The starting design is a 123-residue nanobody directed at an alkaline-shock protein from Chloroflexota. Its CDR2 rests against a target helix, its CDR3 runs along a strand, and its framework meets the nearby loops.

Target: MSQQNRPPNQRQLPEGRIEVAPRAIASIVANAVGQSYGVVGMAPHTFREGVAQVLHQRDAHRGVDVRIGDDWVEIDLYIIVGYGMRIAEVARNVQENVRYAVERALGMPVARVNVRVQGLKN

Starting nanobody: EVQLVESGGGVVQPGGSLRLSCAASGFTISIYNMYWYRQAAGIERELIASILSSGRTIYVDSVKGRFTISRDNSENTMYLQMNSLRAEDTGLYYCTALPDLSNDSGEVDGLYWGQGTLVTVSS

Predicted complex (target, then binder):
């Protein structure tokens, strides 16, 4: 039926690559988001009604959730968008920038980039 | 039911060109992200080019400027135009596809792989 082959693992390390990669990927994602037009910054993924909290740059990775599968990556990220921006366009551009950055860094397809706009800020 | 068939591989001299094709059936390529990988002997398969459902393209540095990924939605076929070929480009070339599940709660079903097409660059 399917000729599905996944790339072989680079080496047999029980936990090293998998456990380290999510934090490293989160940093790559946060950097790509921070360079995206219309984004003020990352937000914590914890919902807080009525608060547009922007994470300090050193903590921006905390606004990113990364899940690494066998042959792909899934990403959820939380952002604050500037007033006057077209939110859907900002979100789409963030998705593409993040996918680009992650695919270049990992050489793995990104199955999902969920962009959650937690609020607006000037 | 889902099938990807690569073709267009062959033997070429350094500096030559080839165009690879990836014919898809069982799904519509226009709403998928599509990928080219290559595998040299004894090495892990590597992602070299992507074309997103939006039409945006992504290349690794080793092929950027020499390879062009494209697709023809009416033929449900993706292409890889390879120019200025080098000995290091020799390998088995695979295409694959992945739906963009952004804003979707669906599970990832895994990658769909073709059988590959062999490219040999030899003097």
């Amino acid at each position: 039926m399917s000729q599905q082959n996944r790339p072989p693992n680079q080496r047999q390390l029980p936990e090293g690559r998998i456990e380290v990669a999510p934090r490293a990927i989160a940093s790559i994602v946060a950097n790509a988001v921070g360079q995206s037009y219309g984004v003020v910054g990352m937000a914590p993924h914890t919902f807080r009604e009525g608060v547009a909290q922007v994470l300090h740059q050193r903590d921006a990775h905390r606004g990113v959730d990364v899940r690494i599968g066998d042959d792909w990556v899934e990403i959820d990220l939380y952002i604050i968008v500037g007033y006057g921006m077209r939110i859907a366009e900002v979100a789409r551009n963030v998705q593409e920038n993040v996918r680009y950055a992650v695919e270049r860094a990992l050489g793995m397809p990104v199955a999902r980039v969920n962009v959650r706009v937690q609020g607006l800020k000037n | 039911e889902v099938q990807l068939v690569e073709s267009g591989g062959g033997v070429v001299q350094p500096g030559g060109s080839l165009r690879l094709s990836c014919a898809a059936s069982g799904f519509t390529i226009s709403i998928y992200n599509m990928y080219w990988y290559r595998q040299a002997a004894g090495i892990e398969r590597e992602l070299i080019a992507s074309i997103l459902s939006s039409g945006r393209t992504i290349y690794v540095d080793s092929v950027k400027g020499r390879f062009t990924i494209s697709r023809d939605n009416s033929e449900n076929t993706m292409y890889l135009q390879m120019n200025s070929l080098r000995a290091e480009d020799t390998g088995l070339y695979y295409c694959t596809a992945l739906p963009d599940l952004s804003n979707d709660s669906g599970e990832v079903d895994g990658l769909y792989w073709g059988q590959g097409t062999l490219v040999t660059v030899s003097s």

Numbering is sequential along each chain, rather than by an antibody scheme. Residues belong to the binder unless marked as the target's. All structures and outcomes here come from computation, not measurement.

## Variant 1

S54M+S102L replaces two serines that hydrogen-bond to target E96 and the backbone of target V113, respectively. Predicted binding suffers greatly, and the starting design remains the current lead. No reliable pose emerges, plausibly because the larger, nonpolar side chains cannot replace the hydroxyl bonds.

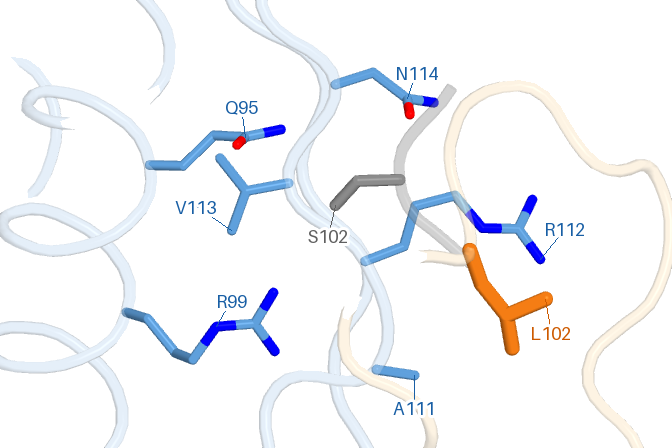
S102L is shown near target R99 and V113, with the old side chain gray, the new one orange and target residues blue. Each close-up shows one of several predicted models, with close polar atoms joined by dashes; some don't hold up in repeat predictions, and the text doesn't count them.

## Variant 2

In R56F+L101N+N103G+D104R, the outgoing R56 forms a salt bridge with target E96 and lies against target Y100. The other three bond through their backbones to target A111, R112 and N114. This variant is a stronger predicted binder and becomes the current lead.

F56 keeps only the tyrosine contact, while CDR3 retains backbone bonds to all three partners. V108 gains packing against target A111, and L111 against target W72. The loop may settle better, though no single substitution can be credited.

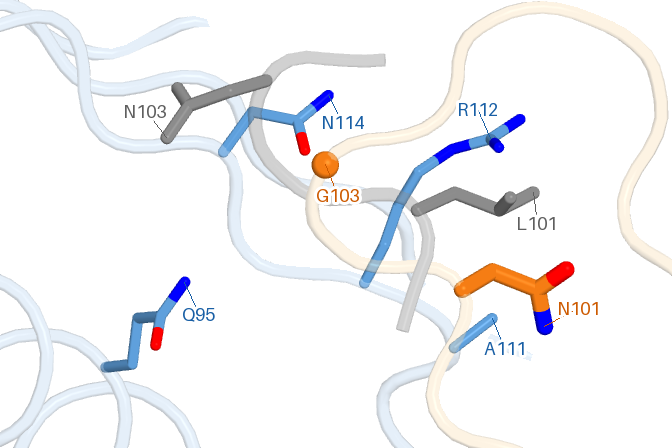
L101N+N103G is shown beside target A111, R112 and N114.

## Variant 3

Y35W+D100L alters a tyrosine resting on target E103 and P109 and an aspartate paired with target R99. The variant is expected to bind far less tightly than the current lead. Its placement is unresolved. Tryptophan may crowd the site, and leucine offers the arginine no polar partner.

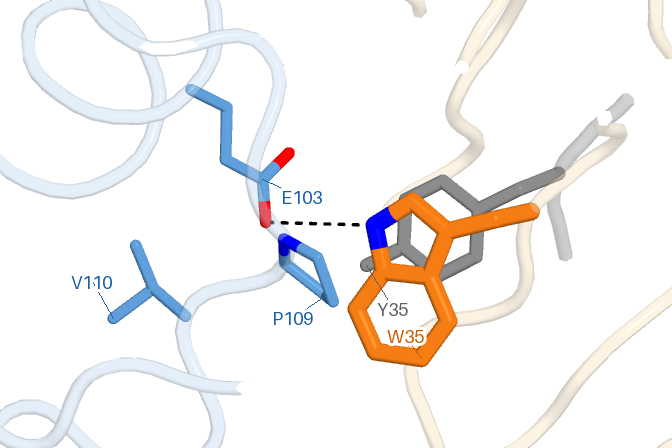
Y35W is shown with target E103, P109 and V110.

## Variant 4

G103A+R104D+V108G+L111R changes two residues whose backbones bond to target N114 and R112, and two that contact target W72. Modelled binding deteriorates sharply. No dependable pose is found, perhaps because the tryptophan loses both aliphatic partners.

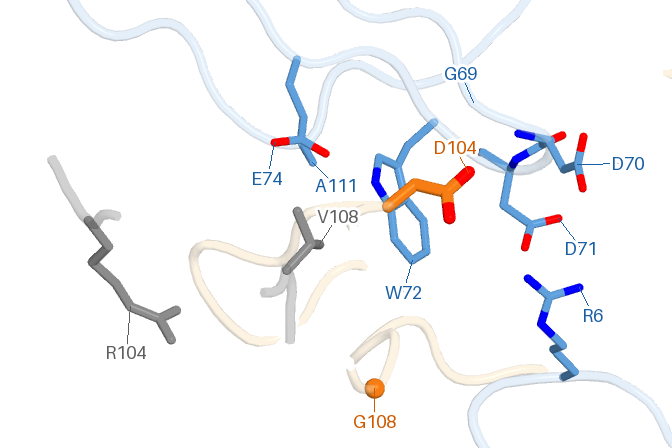
R104D+V108G is overlaid on the earlier pose near target W72, E74 and A111.

## Variant 5

P99G+N101Y+R104D+V108E acts around target A111, which P99 grazes, N101 hydrogen-bonds and V108 covers. The R104 backbone bonds to target R112. The variant is a much weaker predicted binder than the current lead. Its pose is uncertain, but glutamate at 108 could be repelled by target E74.

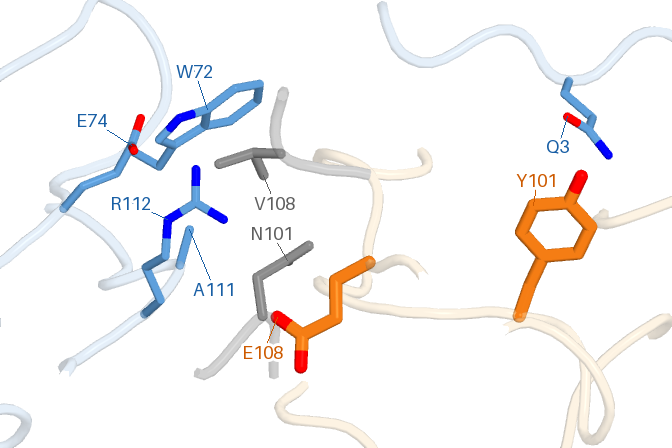
V108E+N101Y is overlaid on the earlier pose beside target W72, E74 and R112.

## Variant 6

R104Y+E107W+L111H replaces R104, backbone-bonded to target R112; E107, which brushes that arginine; and L111, which leans on target W72. By prediction, it should bind less tightly than the current lead.

H111 still meets the tryptophan, but Y104 loses the backbone bond, W107 finds no lasting partner, and V108 leaves target E74. The two added aromatics at 104 and 107 may distort the loop.

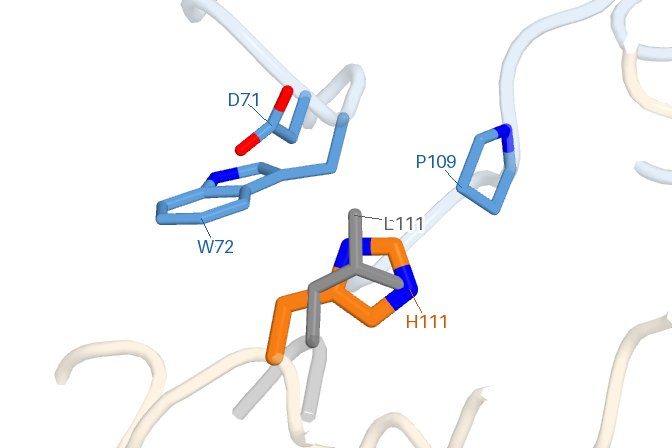
L111H is shown with target D71, W72 and P109.

## Variant 7

G103T+L111Y enlarges a glycine bonded to target N114 and the leucine against target W72. Computed binding falls steeply. There is no trustworthy pose, though branched threonine could restrict the backbone, or tyrosine could overfill the leucine's space.

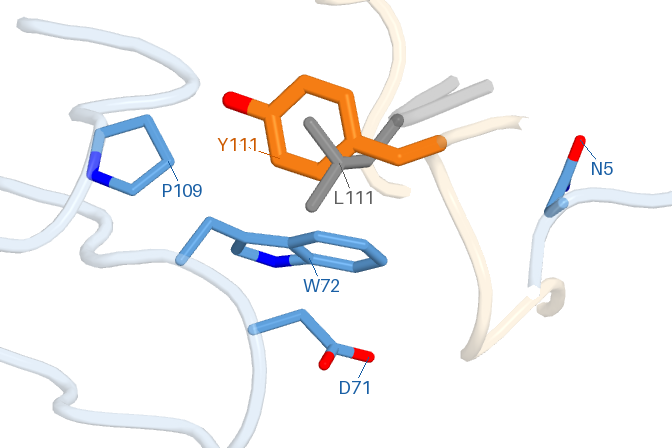
L111Y is overlaid on the earlier pose near target D71, W72 and P109.

## Variant 8

L98V+G110R shortens a leucine lying on target P109 and A111 and replaces a glycine with no stable contact. The variant is modelled as a far weaker binder than the current lead. It cannot be placed reliably. Valine may fall short of the nonpolar patch, or arginine may hinder the loop.

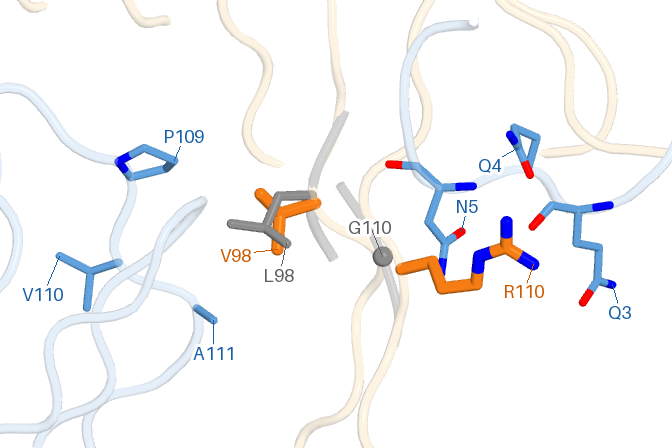
L98V+G110R is overlaid on the earlier pose near target Q4, P109 and A111.

## Variant 9

D100F+N101Y+R104E+Y112N changes the salt-bridge partner of target R99, two residues backbone-bonded to target A111 and R112, and a tyrosine skimming target Q3 and N5. It is expected to bind much less tightly than the current lead. No clear pose results, and leaving target R99 beside phenylalanine is one of several possible costs.

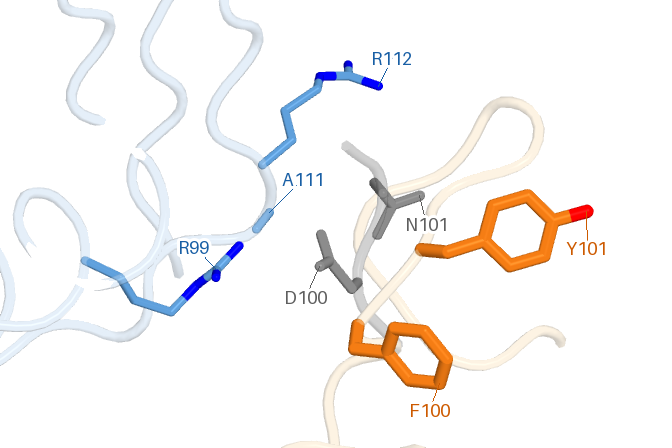
N101Y+D100F is overlaid on the earlier pose beside target R99, A111 and R112.

## Variant 10

L98I+S105Y reshapes the leucine on target P109 and A111 and enlarges a serine just reaching target R112. Predicted binding suffers heavily, with no settled pose. Isoleucine, like valine, branches near the backbone and may fit position 98 poorly, although the tyrosine could also be responsible.

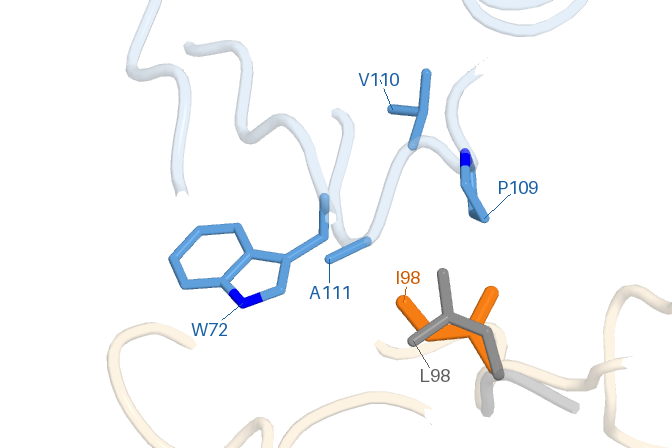
L98I is shown with target W72, P109 and A111.

## Variant 11

F56R+S105E+G110Q restores arginine where F56 meets target Y100. S105 only grazes target R112, and G110 has no regular partner. The variant is a stronger predicted binder and becomes the current lead.

R56 regains its salt bridge with target E96 while keeping the tyrosine contact. E105 lightly touches target R112 and R116, and Q110 rests on target Q4. Elsewhere, L52 reaches target Y100, and R45 trades packing on target P7 for a bond to its backbone. Better charge matching may contribute.

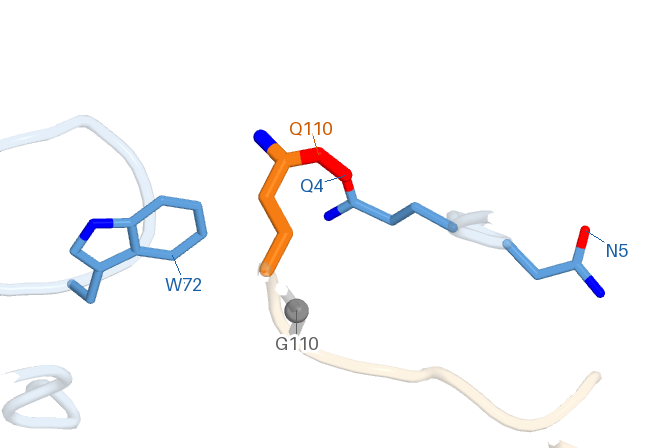
G110Q is shown with target Q4, N5 and W72.

## Variant 12

S54K+S102N+G106K+L111Y replaces hydrogen-bond partners of target E96, V113 and R112, along with the leucine on target W72. It is predicted to bind far less tightly than the current lead. No convincing pose remains. All four residues grow, so crowding may outweigh any attraction between K54 and target E96.

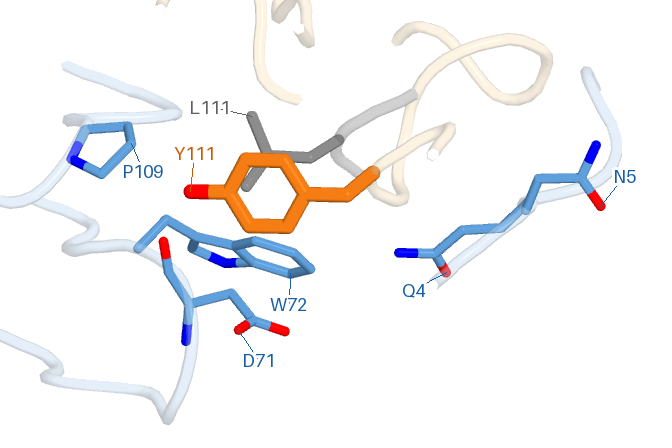
L111Y is overlaid on the earlier pose near target Q4, W72 and P109.

## Variant 13

In L52M+R104D+Q110G+L111I, the outgoing L52 spans target R99 and Y100, while the others contact target R112, Q4 and W72, respectively. Modelled binding declines greatly.

D104 keeps the backbone bond and I111 the tryptophan contact, but M52 loses target Y100 and G110 scarcely reaches target Q4. The bonds from S54 to target E96 and from R45 to target P7 also disappear, suggesting a loosening across the interface.

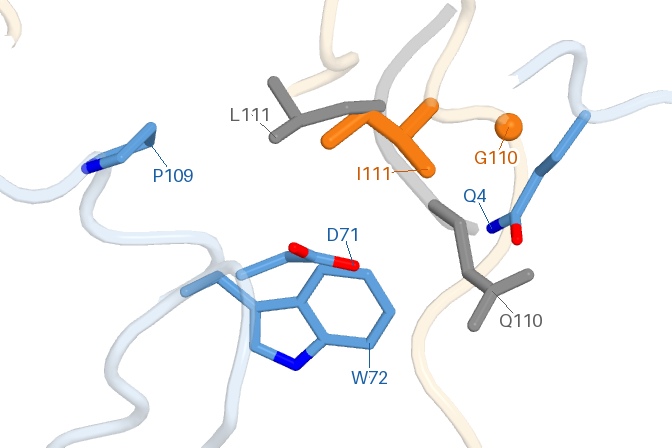
L111I+Q110G is shown with target Q4, W72 and P109.

## Variant 14

D100N+Q110G neutralizes the aspartate paired with target R99 and removes the side chain resting on target Q4. The variant is computed to be a stronger binder and becomes the current lead.

N100 holds target R99 by a hydrogen bond. G110 and L111 form backbone-to-backbone bonds with target S2 and Q4, while L47 and L98 gain packing against target P109. Glycine may let the target's N-terminus approach, but Q110G also appears in the much poorer variant 13, so any benefit is likely to depend on the accompanying substitutions.

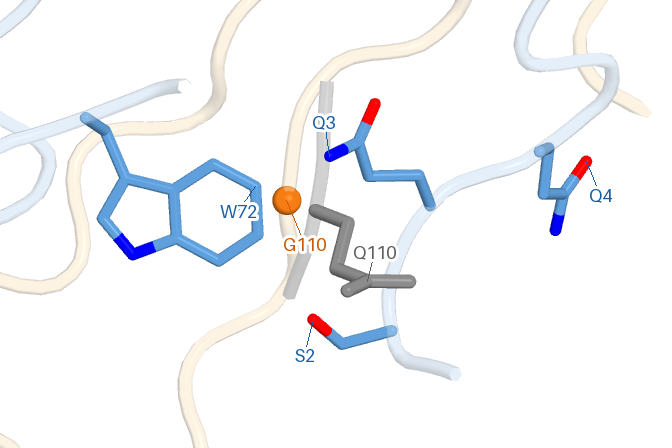
Q110G is shown with target S2, Q3 and Q4.

## Variant 15

S50K+S54N+G106A+L111H alters a serine brushing target E103, hydrogen-bond partners of target E96 and R112, and the leucine touching target Q4, W72 and P109. It is expected to bind much less tightly than the current lead. The pose is undetermined, possibly because three small residues grow where space is limited.

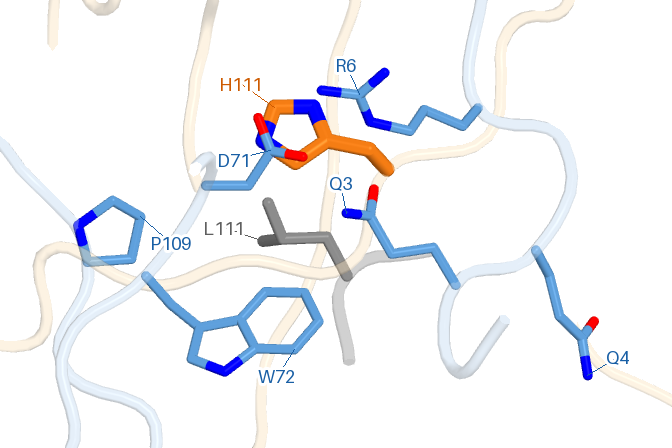
L111H is overlaid on the earlier pose near target Q4, W72 and P109.

## Variant 16

N101Y+V108G replaces an asparagine bonded to target A111 through both backbone and side chain, and a valine nestled among target W72, E74, A111 and R112. Predicted binding suffers severely. Neither new residue keeps a steady contact, and N100 and S102 lose their bonds to target R99. Removing the valine may deprive the loop of an anchor.

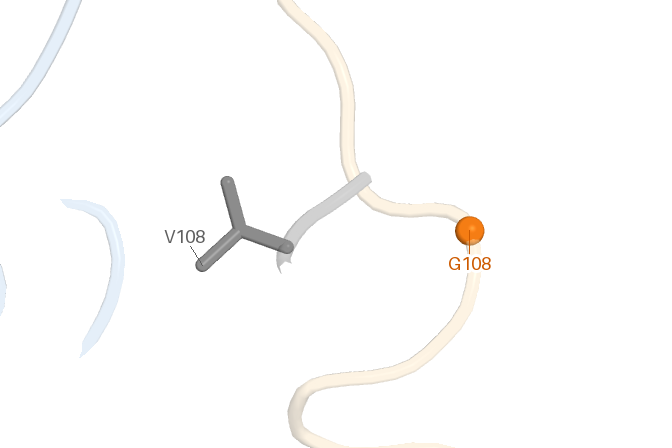
V108G is shown with the old binder laid onto the new pose and no target residue close enough to draw.

## Variant 17

S54G+N101Y removes the hydroxyl bonded to target E96 and again replaces the asparagine on target A111. The variant is a far weaker predicted binder than the current lead.

Y101 keeps the backbone bond and lies against target A111 and R112, but G54 disengages. The pose shifts, breaking framework contacts from Q39 to target N9 and from R45 to target R6. Losing the serine and asparagine side-chain bonds may permit this movement.

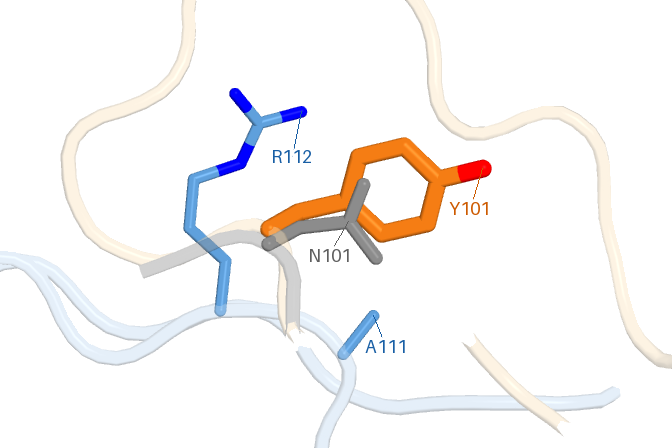
N101Y is shown with target A111 and R112.

## What the predictions favor

Variant 14 is the best design overall, with a confidently modelled interface and far better predicted binding than the start. It carries D100N+L101N+N103G+D104R+S105E, with positions 56 and 110 back at their original residues.

Final nanobody: EVQLVESGGGVVQPGGSLRLSCAASGFTISIYNMYWYRQAAGIERELIASILSSGRTIYVDSVKGRFTISRDNSENTMYLQMNSLRAEDTGLYYCTALPNNSGREGEVDGLYWGQGTLVTVSS

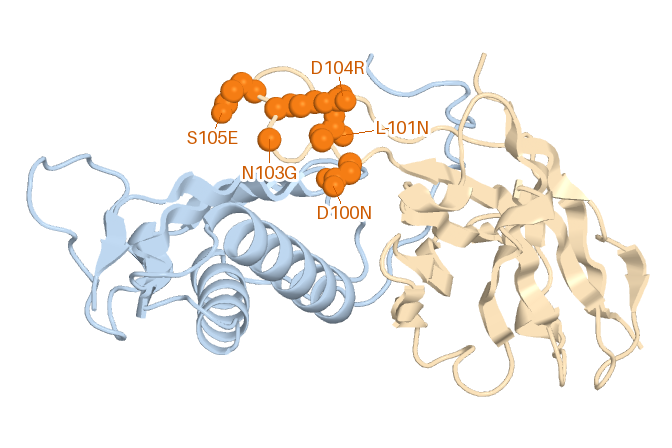
The final complex shows the target in pale blue and the binder in pale orange, with side chains that differ from the start as orange spheres.

Along target A111 to N114, the predictions favor a CDR3 that binds largely through its backbone. Compact polar N101 and S102 add side-chain bonds, glycines occupy 103 and 106, and E105 pairs with target R116. R104 bonds through its backbone to target R112, so like charges alone do not rule out a pairing.

At the target helix, the preferred binder offers a small hydroxyl, S54, to target E96 and a polar residue at 100 to target R99, where a salt bridge is not required. L52, I58 and R56 cover target Y100, and Y35 bonds to target E103.

Around target W72, P109 and A111, the predictions favor aliphatic L98, V108 and L111. Nearby, the G110 and L111 backbones join framework R45 and W113 in holding the target's N-terminal loop.

The predictions discourage tyrosine at 101, hydrophobic residues at 100, acidic residues at 104, larger residues at 102, 103 or 106, and replacement of S54 or the three aliphatic anchors. Every variant combines substitutions, so these preferences are inferred from shared patterns rather than isolated effects.